Researcher: The target is a helix-turn-helix transcriptional regulator from Burkholderiaceae: MKKTSNGSPVDQPAIPLLPSIGFSQWAQIAPFVPMGRETWRKLVRAGKAPQPTYFSKTCAAYRNSDILEYLADPLNYTADVVSGAVTEAA

The starting binder is this nanobody: QLQLVESGGGLVQAGGSLRLSCTASGSADLMGWFRQGPGKEREFVAVIDLEDNGTYYVDSVKGRFTISRDNAKNTLYLQMNSLKSEDTAVYYCAAWRSRSNRFDYWGKGTRVTVSS

Folding the sequences together gives this model.
Amino acid sequence: MKKTSNGSPVDQPAIPLLPSIGFSQWAQIAPFVPMGRETWRKLVRAGKAPQPTYFSKTCAAYRNSDILEYLADPLNYTADVVSGAVTEAA
Amino acid sequence: QLQLVESGGGLVQAGGSLRLSCTASGSADLMGWFRQGPGKEREFVAVIDLEDNGTYYVDSVKGRFTISRDNAKNTLYLQMNSLKSEDTAVYYCAAWRSRSNRFDYWGKGTRVTVSS
């Protein structure tokens, strides 16, 4: 399963951008958060990080708008609905 | 209740194109396409978020398939270009509503056969 989203302007030195619409997987989110994947998964399970959208058992991604909301105030973020499971695909 | 009706499937030679349509009887948060090839499990193909038009595609179709929609007609499309024999499958339209945590609404499917 793969991903990528649109919208990368650039003449700048390579600071990655998270697009404002579309979906991203962990690899695209990781540069923006100060934690590893397992700590992220714990926050997701606890409702303290955005919940993945599962397109199938093996394919999931996060809405970019949800990730941007989290990044605006990470310590106070809570999810509206907690997903039942978090898999390797998220 | 939300009804989804696919159309546009058929037989096409490799390298050709088809456009699938899916008419929905009501609104949804996400709509998407899935496919099931012979002897295989159903797999994800593409999704569009109906609020902001954000999309996501499985890698095997990226650059060849385009998901889009016509809000006025409640119609979802899948433009399939550069078709390969591996794209042979029954294609299903699916929808996700806000109270669900999965795709709960499915069409009956339209068959696509890509011959070499």

Modeller: All structures and binding effects here are computed from modelled interfaces, not measured.

Researcher: Numbering each chain sequentially, binder Val47 rests against target Phe55, and binder Thr55 grazes target Gly22 and Phe23. Should I prioritize p.Val47Met with p.Thr55Asp?

Modeller: No, deprioritize it; predicted binding falls. No reliable bound arrangement emerges. A longer side chain and a new charge may both suit this aromatic patch poorly.

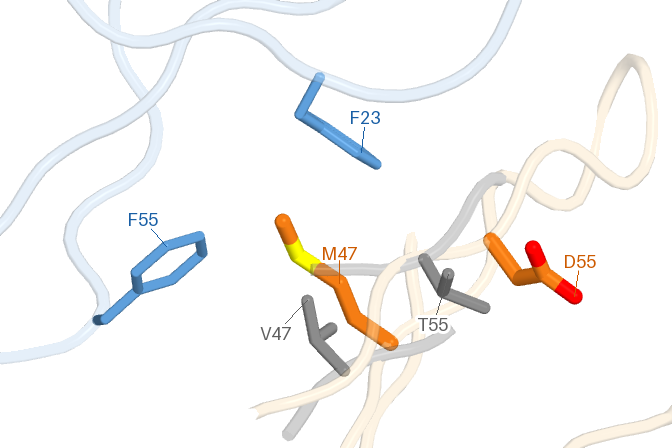
Swaps p.Val47Met and p.Thr55Asp near target Phe23 and Phe55, with old side chains gray, new ones orange and target residues blue. Only one of the repeated predictions is pictured each time, with dashes for its possible hydrogen bonds; the discussion ignores those that don't recur across predictions.

Researcher: Binder Gly54 and Thr55 skim target Gly22 and Phe23, the former also brushing target Ile21. Does p.Gly54Gln with p.Thr55Arg weaken the interaction?

Modeller: Yes, the modelled interaction weakens. The candidate cannot be placed with confidence; perhaps this edge lacks room for two long side chains.

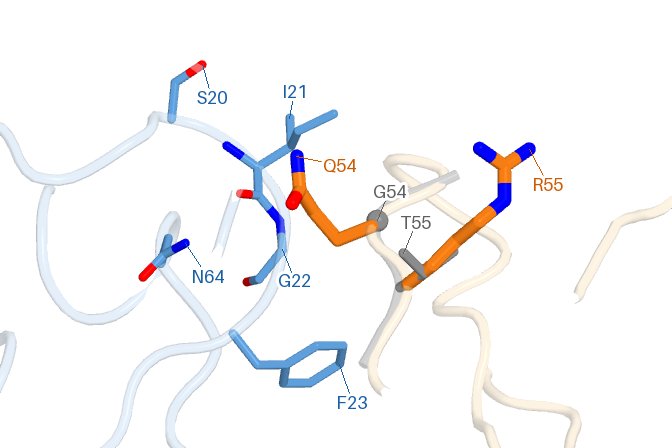
Swaps p.Gly54Gln and p.Thr55Arg near target Ile21, Gly22 and Phe23.

Researcher: Binder Trp96 lies against target Thr53. Would one anticipate p.Trp96His binding less well than the start?

Modeller: No, one would anticipate better binding, so this becomes the running best. His96 only brushes target Thr53 and Arg63, but the binder shifts. Its Asp29 gains a salt bridge to target Arg63 and its Val47 meets target Phe23, while some packing against target Cys59 and Gln25 goes. The smaller ring may permit better seating.

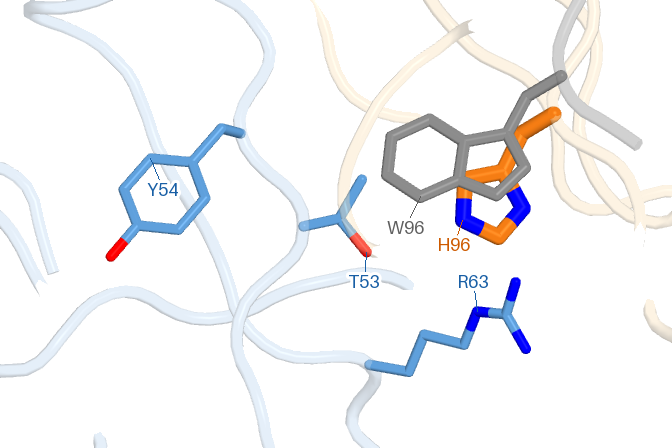
Swap p.Trp96His near target Thr53, Tyr54 and Arg63.

Researcher: Binder Tyr56 contacts target Phe23 and Phe55 and hydrogen-bonds to target Gln25; binder His96 grazes target Thr53 and Arg63. Which way does p.Tyr56Met with p.His96Tyr shift affinity?

Modeller: Downward; predicted affinity drops. Met56 contacts target Phe23, Gln25, Phe55 and Ala61, and Tyr96 meets target Thr53. However, the hydrogen bond and binder Asp29's salt bridge disappear, which may outweigh the added packing.

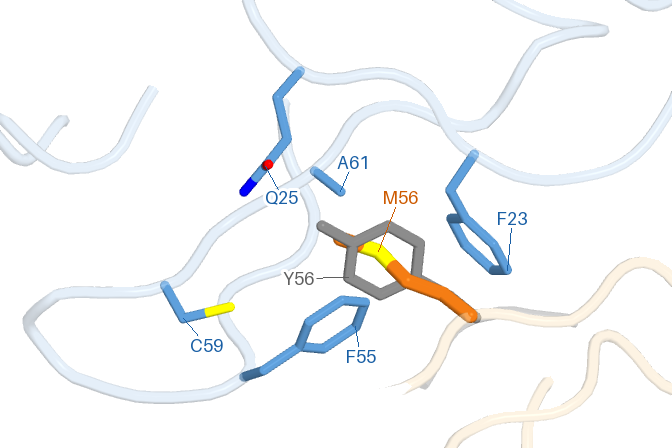
Swap p.Tyr56Met near target Phe23, Gln25, Phe55 and Ala61.

Researcher: Binder Asp29 pairs with target Arg63. Is p.Asp29Tyr worth prioritizing?

Modeller: No, expected binding falls. Tyr29 hardly reaches that arginine, and a neutral ring probably cannot replace the attraction between opposite charges.

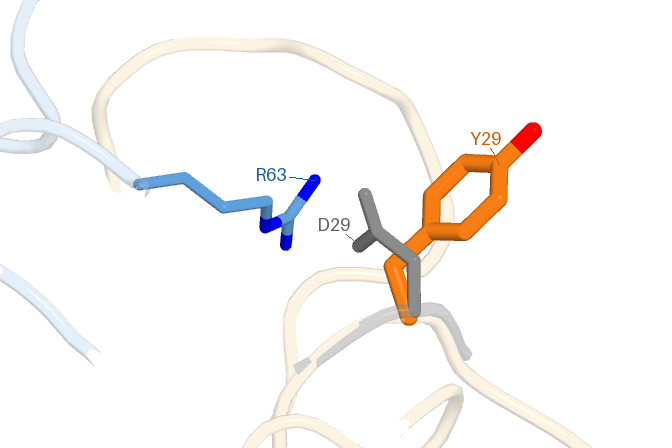
Swap p.Asp29Tyr near target Arg63.

Researcher: Binder Asp52 rests on target Ile21, and binder Arg99 skims target Asp80 and Val81. Does p.Asp52Gly with p.Arg99Gly weaken the interaction?

Modeller: Yes, it is predicted to weaken greatly, with no dependable complex. Losing the target Ile21 contact or loosening the binder's loops could be responsible, but neither swap is isolated.

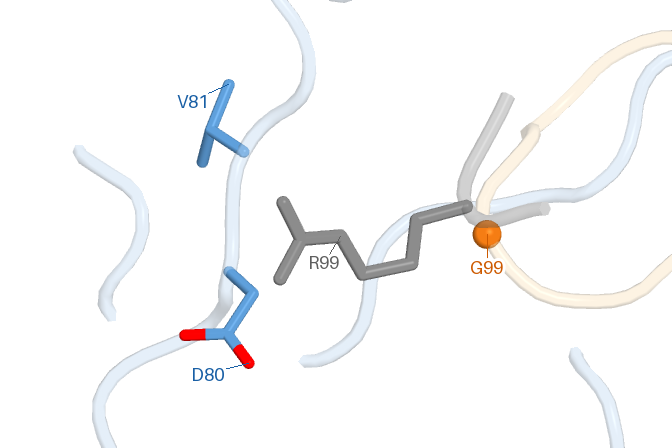
Swap p.Arg99Gly near target Asp80 and Val81.

Researcher: Binder Val47 contacts target Phe23 and Phe55. Binder Asn101 lies against target Tyr54, sharing a backbone hydrogen bond, and also bonds to target Ser83. Would p.Val47Tyr with p.Asn101Tyr bind less well than the running best?

Modeller: Yes, far weaker binding is anticipated. The candidate's placement is uncertain; two large rings may crowd sites that fit smaller residues.

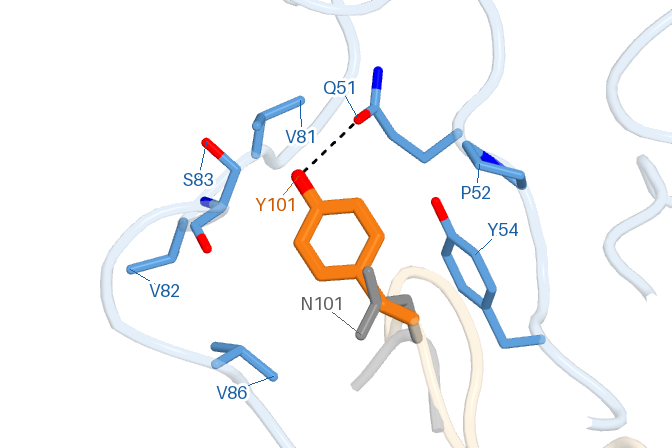
Swap p.Asn101Tyr near target Pro52, Tyr54 and Ser83.

Researcher: Binder His96 lightly touches target Thr53 and Arg63, as binder Arg99 does target Asp80 and Val81. Predict how p.His96Trp with p.Arg99Gly shifts affinity.

Modeller: Downward; computed affinity drops. Trp96 presses against target Thr53 and Tyr54, while Gly99 has no lasting contact. Binder Asp29 and Leu30 both lose target Arg63, although packing against target Cys59 and Gln25 returns. Tryptophan seems to restore much of the original seating.

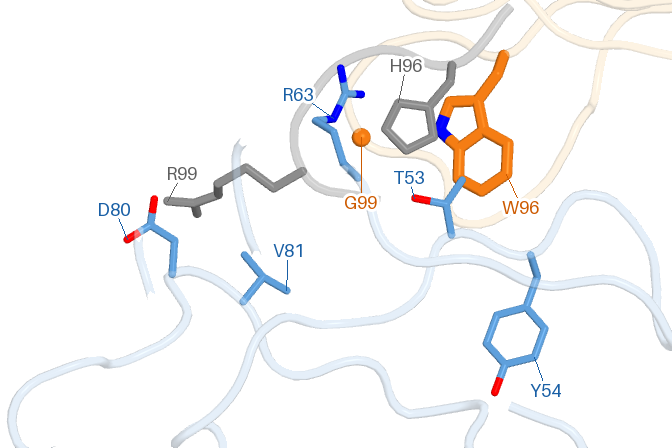
Swaps p.His96Trp and p.Arg99Gly near target Thr53, Tyr54, Arg63 and Val81.

Researcher: Binder Arg99 grazes target Asp80 and Val81, and binder Arg102 grazes target Tyr54. Should I prioritize p.Arg99Phe with p.Arg102Leu?

Modeller: No, predicted binding falls sharply, and no trustworthy arrangement appears. The arginines' faint contacts do not explain so large a loss.

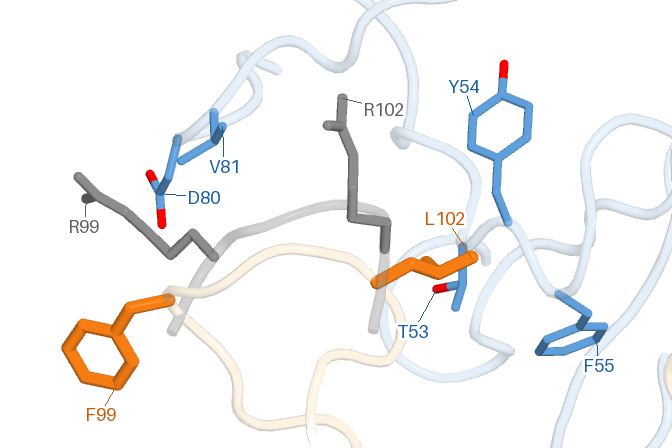
Swaps p.Arg99Phe and p.Arg102Leu near target Tyr54, Asp80 and Val81.

Researcher: Binder His96 skims target Thr53 and Arg63, while binder Asn101 bonds to target Tyr54 and Ser83. Does p.His96Asp with p.Asn101Tyr weaken the interaction?

Modeller: Yes, the modelled interaction is much weaker. Asp96 finds no steady partner, Tyr101 leans on target Thr53 without the former hydrogen bonds, and binder Asp29 loses its salt bridge. Disrupted backbone pairing plausibly contributes.

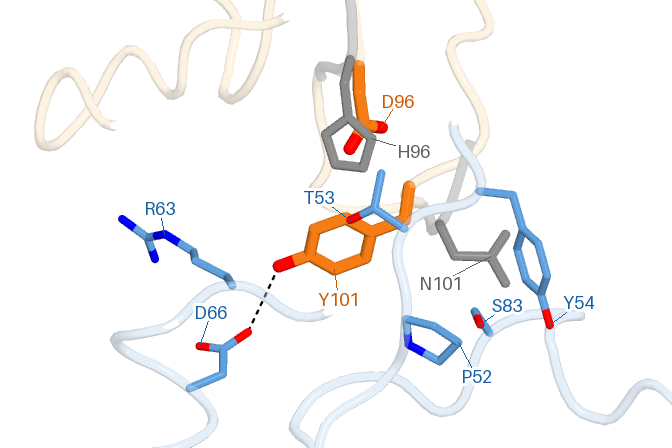
Swaps p.Asn101Tyr and p.His96Asp near target Thr53, Tyr54, Arg63 and Ser83.

Researcher: Binder Arg99 still brushes target Asp80 and Val81, and binder Asn101 holds target Tyr54 and Ser83. Would one anticipate weaker binding from p.Arg99Gly with p.Asn101Ser?

Modeller: No, better binding is anticipated, and both swaps join the running best. Ser101 keeps the backbone bond and packing with target Tyr54, exchanging the target Ser83 bond for contact with target Val86. Gly99 grazes target Val81. Binder His96 and Phe103 settle against target Thr53, while binder Leu30 leaves target Arg63. Together, the smaller residues may let the loop sit closer to the target strand.

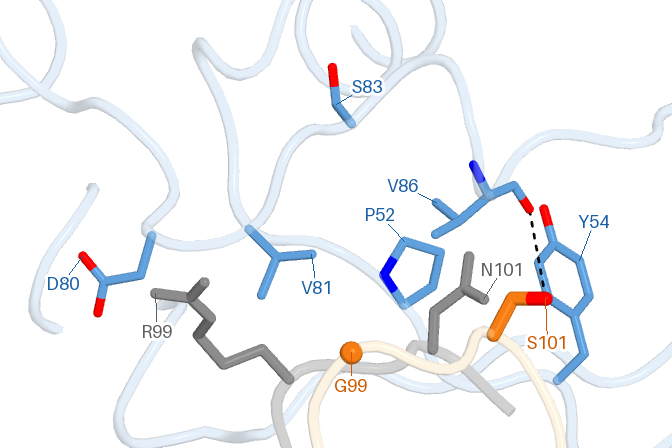
Swaps p.Asn101Ser and p.Arg99Gly near target Tyr54, Val81, Ser83 and Val86.

Researcher: Binder Phe103 sits against target Thr53 and Phe55. In which direction does p.Phe103Tyr move affinity?

Modeller: Steeply downward in the prediction, leaving no convincing complex. Only a hydroxyl is added, suggesting a site too tight or too nonpolar to accept it.

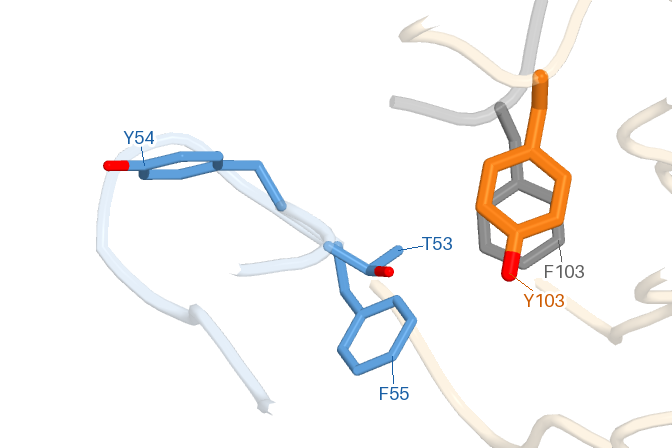
Swap p.Phe103Tyr near target Thr53, Tyr54 and Phe55.

Researcher: Binder Asp29 bridges to target Arg63, and binder Gly99 skims target Val81. Should p.Asp29Ala with p.Gly99Trp get priority?

Modeller: No, expected binding falls heavily. Ala29 has no stable contact, Trp99 just reaches target Gln51, and binder Leu30, His96 and Phe103 all lose their packing against target Thr53. Both the missing charge and the added bulk may matter.

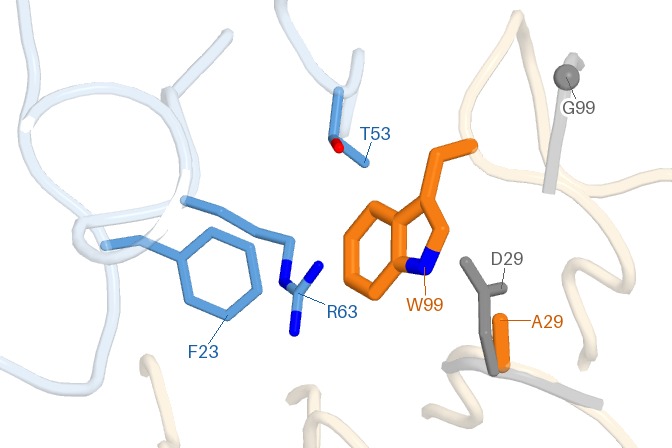
Swaps p.Gly99Trp and p.Asp29Ala with target Phe23, Thr53 and Arg63.

Researcher: Binder Asp29 has that same salt bridge, and binder Arg102 brushes target Thr53 and Tyr54. Does p.Asp29Thr with p.Arg102Gly weaken the interaction?

Modeller: Yes, the computed interaction weakens. Thr29 makes no consistent contact, Gly102 grazes target Tyr54, and binder Phe103 slips off target Thr53. Binder Glu51 takes over the bridge to target Arg63, apparently without making up for the losses.

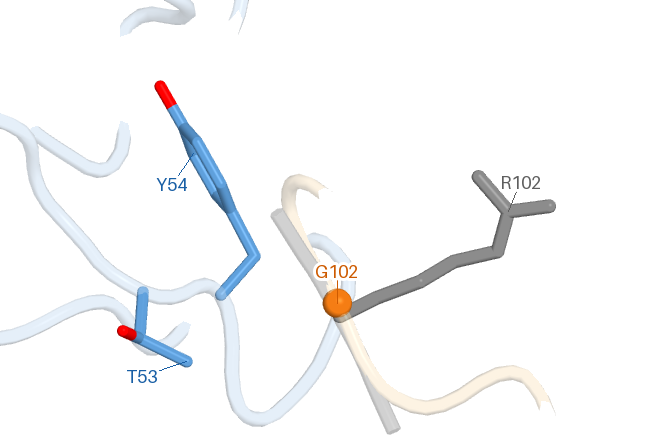
Swap p.Arg102Gly near target Thr53 and Tyr54.

Researcher: Binder Asp52 contacts target Ile21; binder Tyr56 touches target Phe23 and Phe55 and bonds to target Gln25. Would p.Asp52Ala with p.Tyr56Met bind less well than the running best?

Modeller: Yes, weaker binding is anticipated. Ala52 scarcely reaches target Ile21, and Met56 contacts target Phe23, Phe55 and Ala61 without the hydrogen bond. Binder Asp29 and Leu30 gain contacts with target Arg63, but these seemingly cannot offset the changes at the swapped sites.

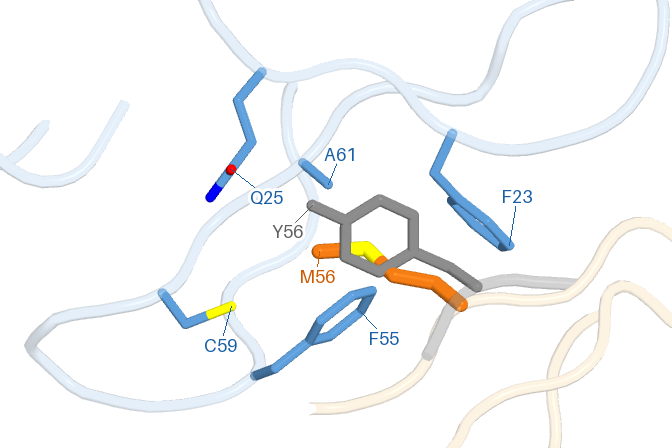
Swap p.Tyr56Met among target Phe23, Gln25, Phe55 and Ala61.

Researcher: Binder His96 rests on target Thr53, and binder Arg102 skims target Thr53 and Tyr54. Predict which way p.His96Ile with p.Arg102Tyr shifts affinity.

Modeller: Upward; predicted affinity rises, and both swaps are kept. Ile96 only brushes target Thr53, while Tyr102 lies against target Tyr54. Binder Ser101 gains a hydrogen bond to the backbone of target Pro52, and binder Glu51 replaces Asp29 in bridging to target Arg63. The aromatic contact and extra bond may explain the gain, though neither swap can be credited alone.

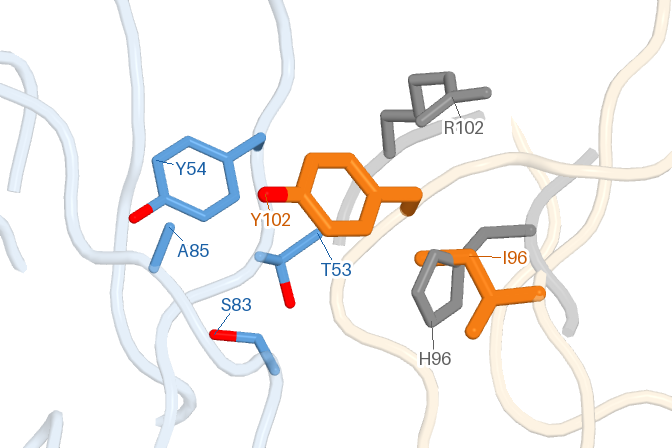
Swaps p.Arg102Tyr and p.His96Ile near target Thr53 and Tyr54.

Researcher: Which candidate is best overall?

Modeller: That one, with a confidently modelled interface and far better predicted binding than the start. Its net swaps are p.Trp96Ile, p.Arg99Gly, p.Asn101Ser and p.Arg102Tyr: QLQLVESGGGLVQAGGSLRLSCTASGSADLMGWFRQGPGKEREFVAVIDLEDNGTYYVDSVKGRFTISRDNAKNTLYLQMNSLKSEDTAVYYCAAIRSGSSYFDYWGKGTRVTVSS

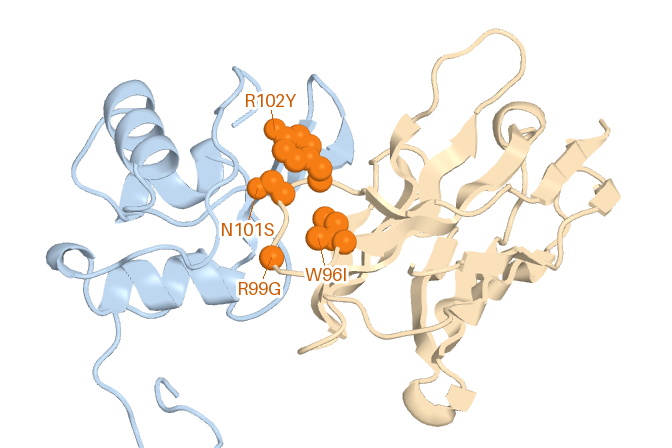
The whole final complex, with the target pale blue, the binder pale orange and side chains differing from the start as orange spheres.

Researcher: What does this target want from a binder?

Modeller: The predictions favor nonpolar and aromatic cover over target Phe23 and Phe55, supplied by binder Leu30, Phe44, Val47, Tyr56 and Phe103. They also favor acidic partners for target Arg63, namely binder Asp49 plus Asp29 or Glu51, and keeping binder Asp52 against target Ile21.

Along the target strand carrying Thr53 and Tyr54, they favor a binder loop with something smaller than tryptophan at 96, such as histidine or isoleucine, glycine at 99, a small, hydrogen-bonding serine at 101 and an aromatic tyrosine at 102. Apart from histidine, these gains come from paired swaps, and Gly99 also appears in losing candidates.

The clearest things to avoid in the binder are a hydroxyl on Phe103, tryptophan at 96 and tyrosine in place of a salt-bridging Asp29. Paired swaps also argue, less directly, against larger residues at 47, 54 and 55, rings at 99 or 101, trimming Asp52, and methionine at 56.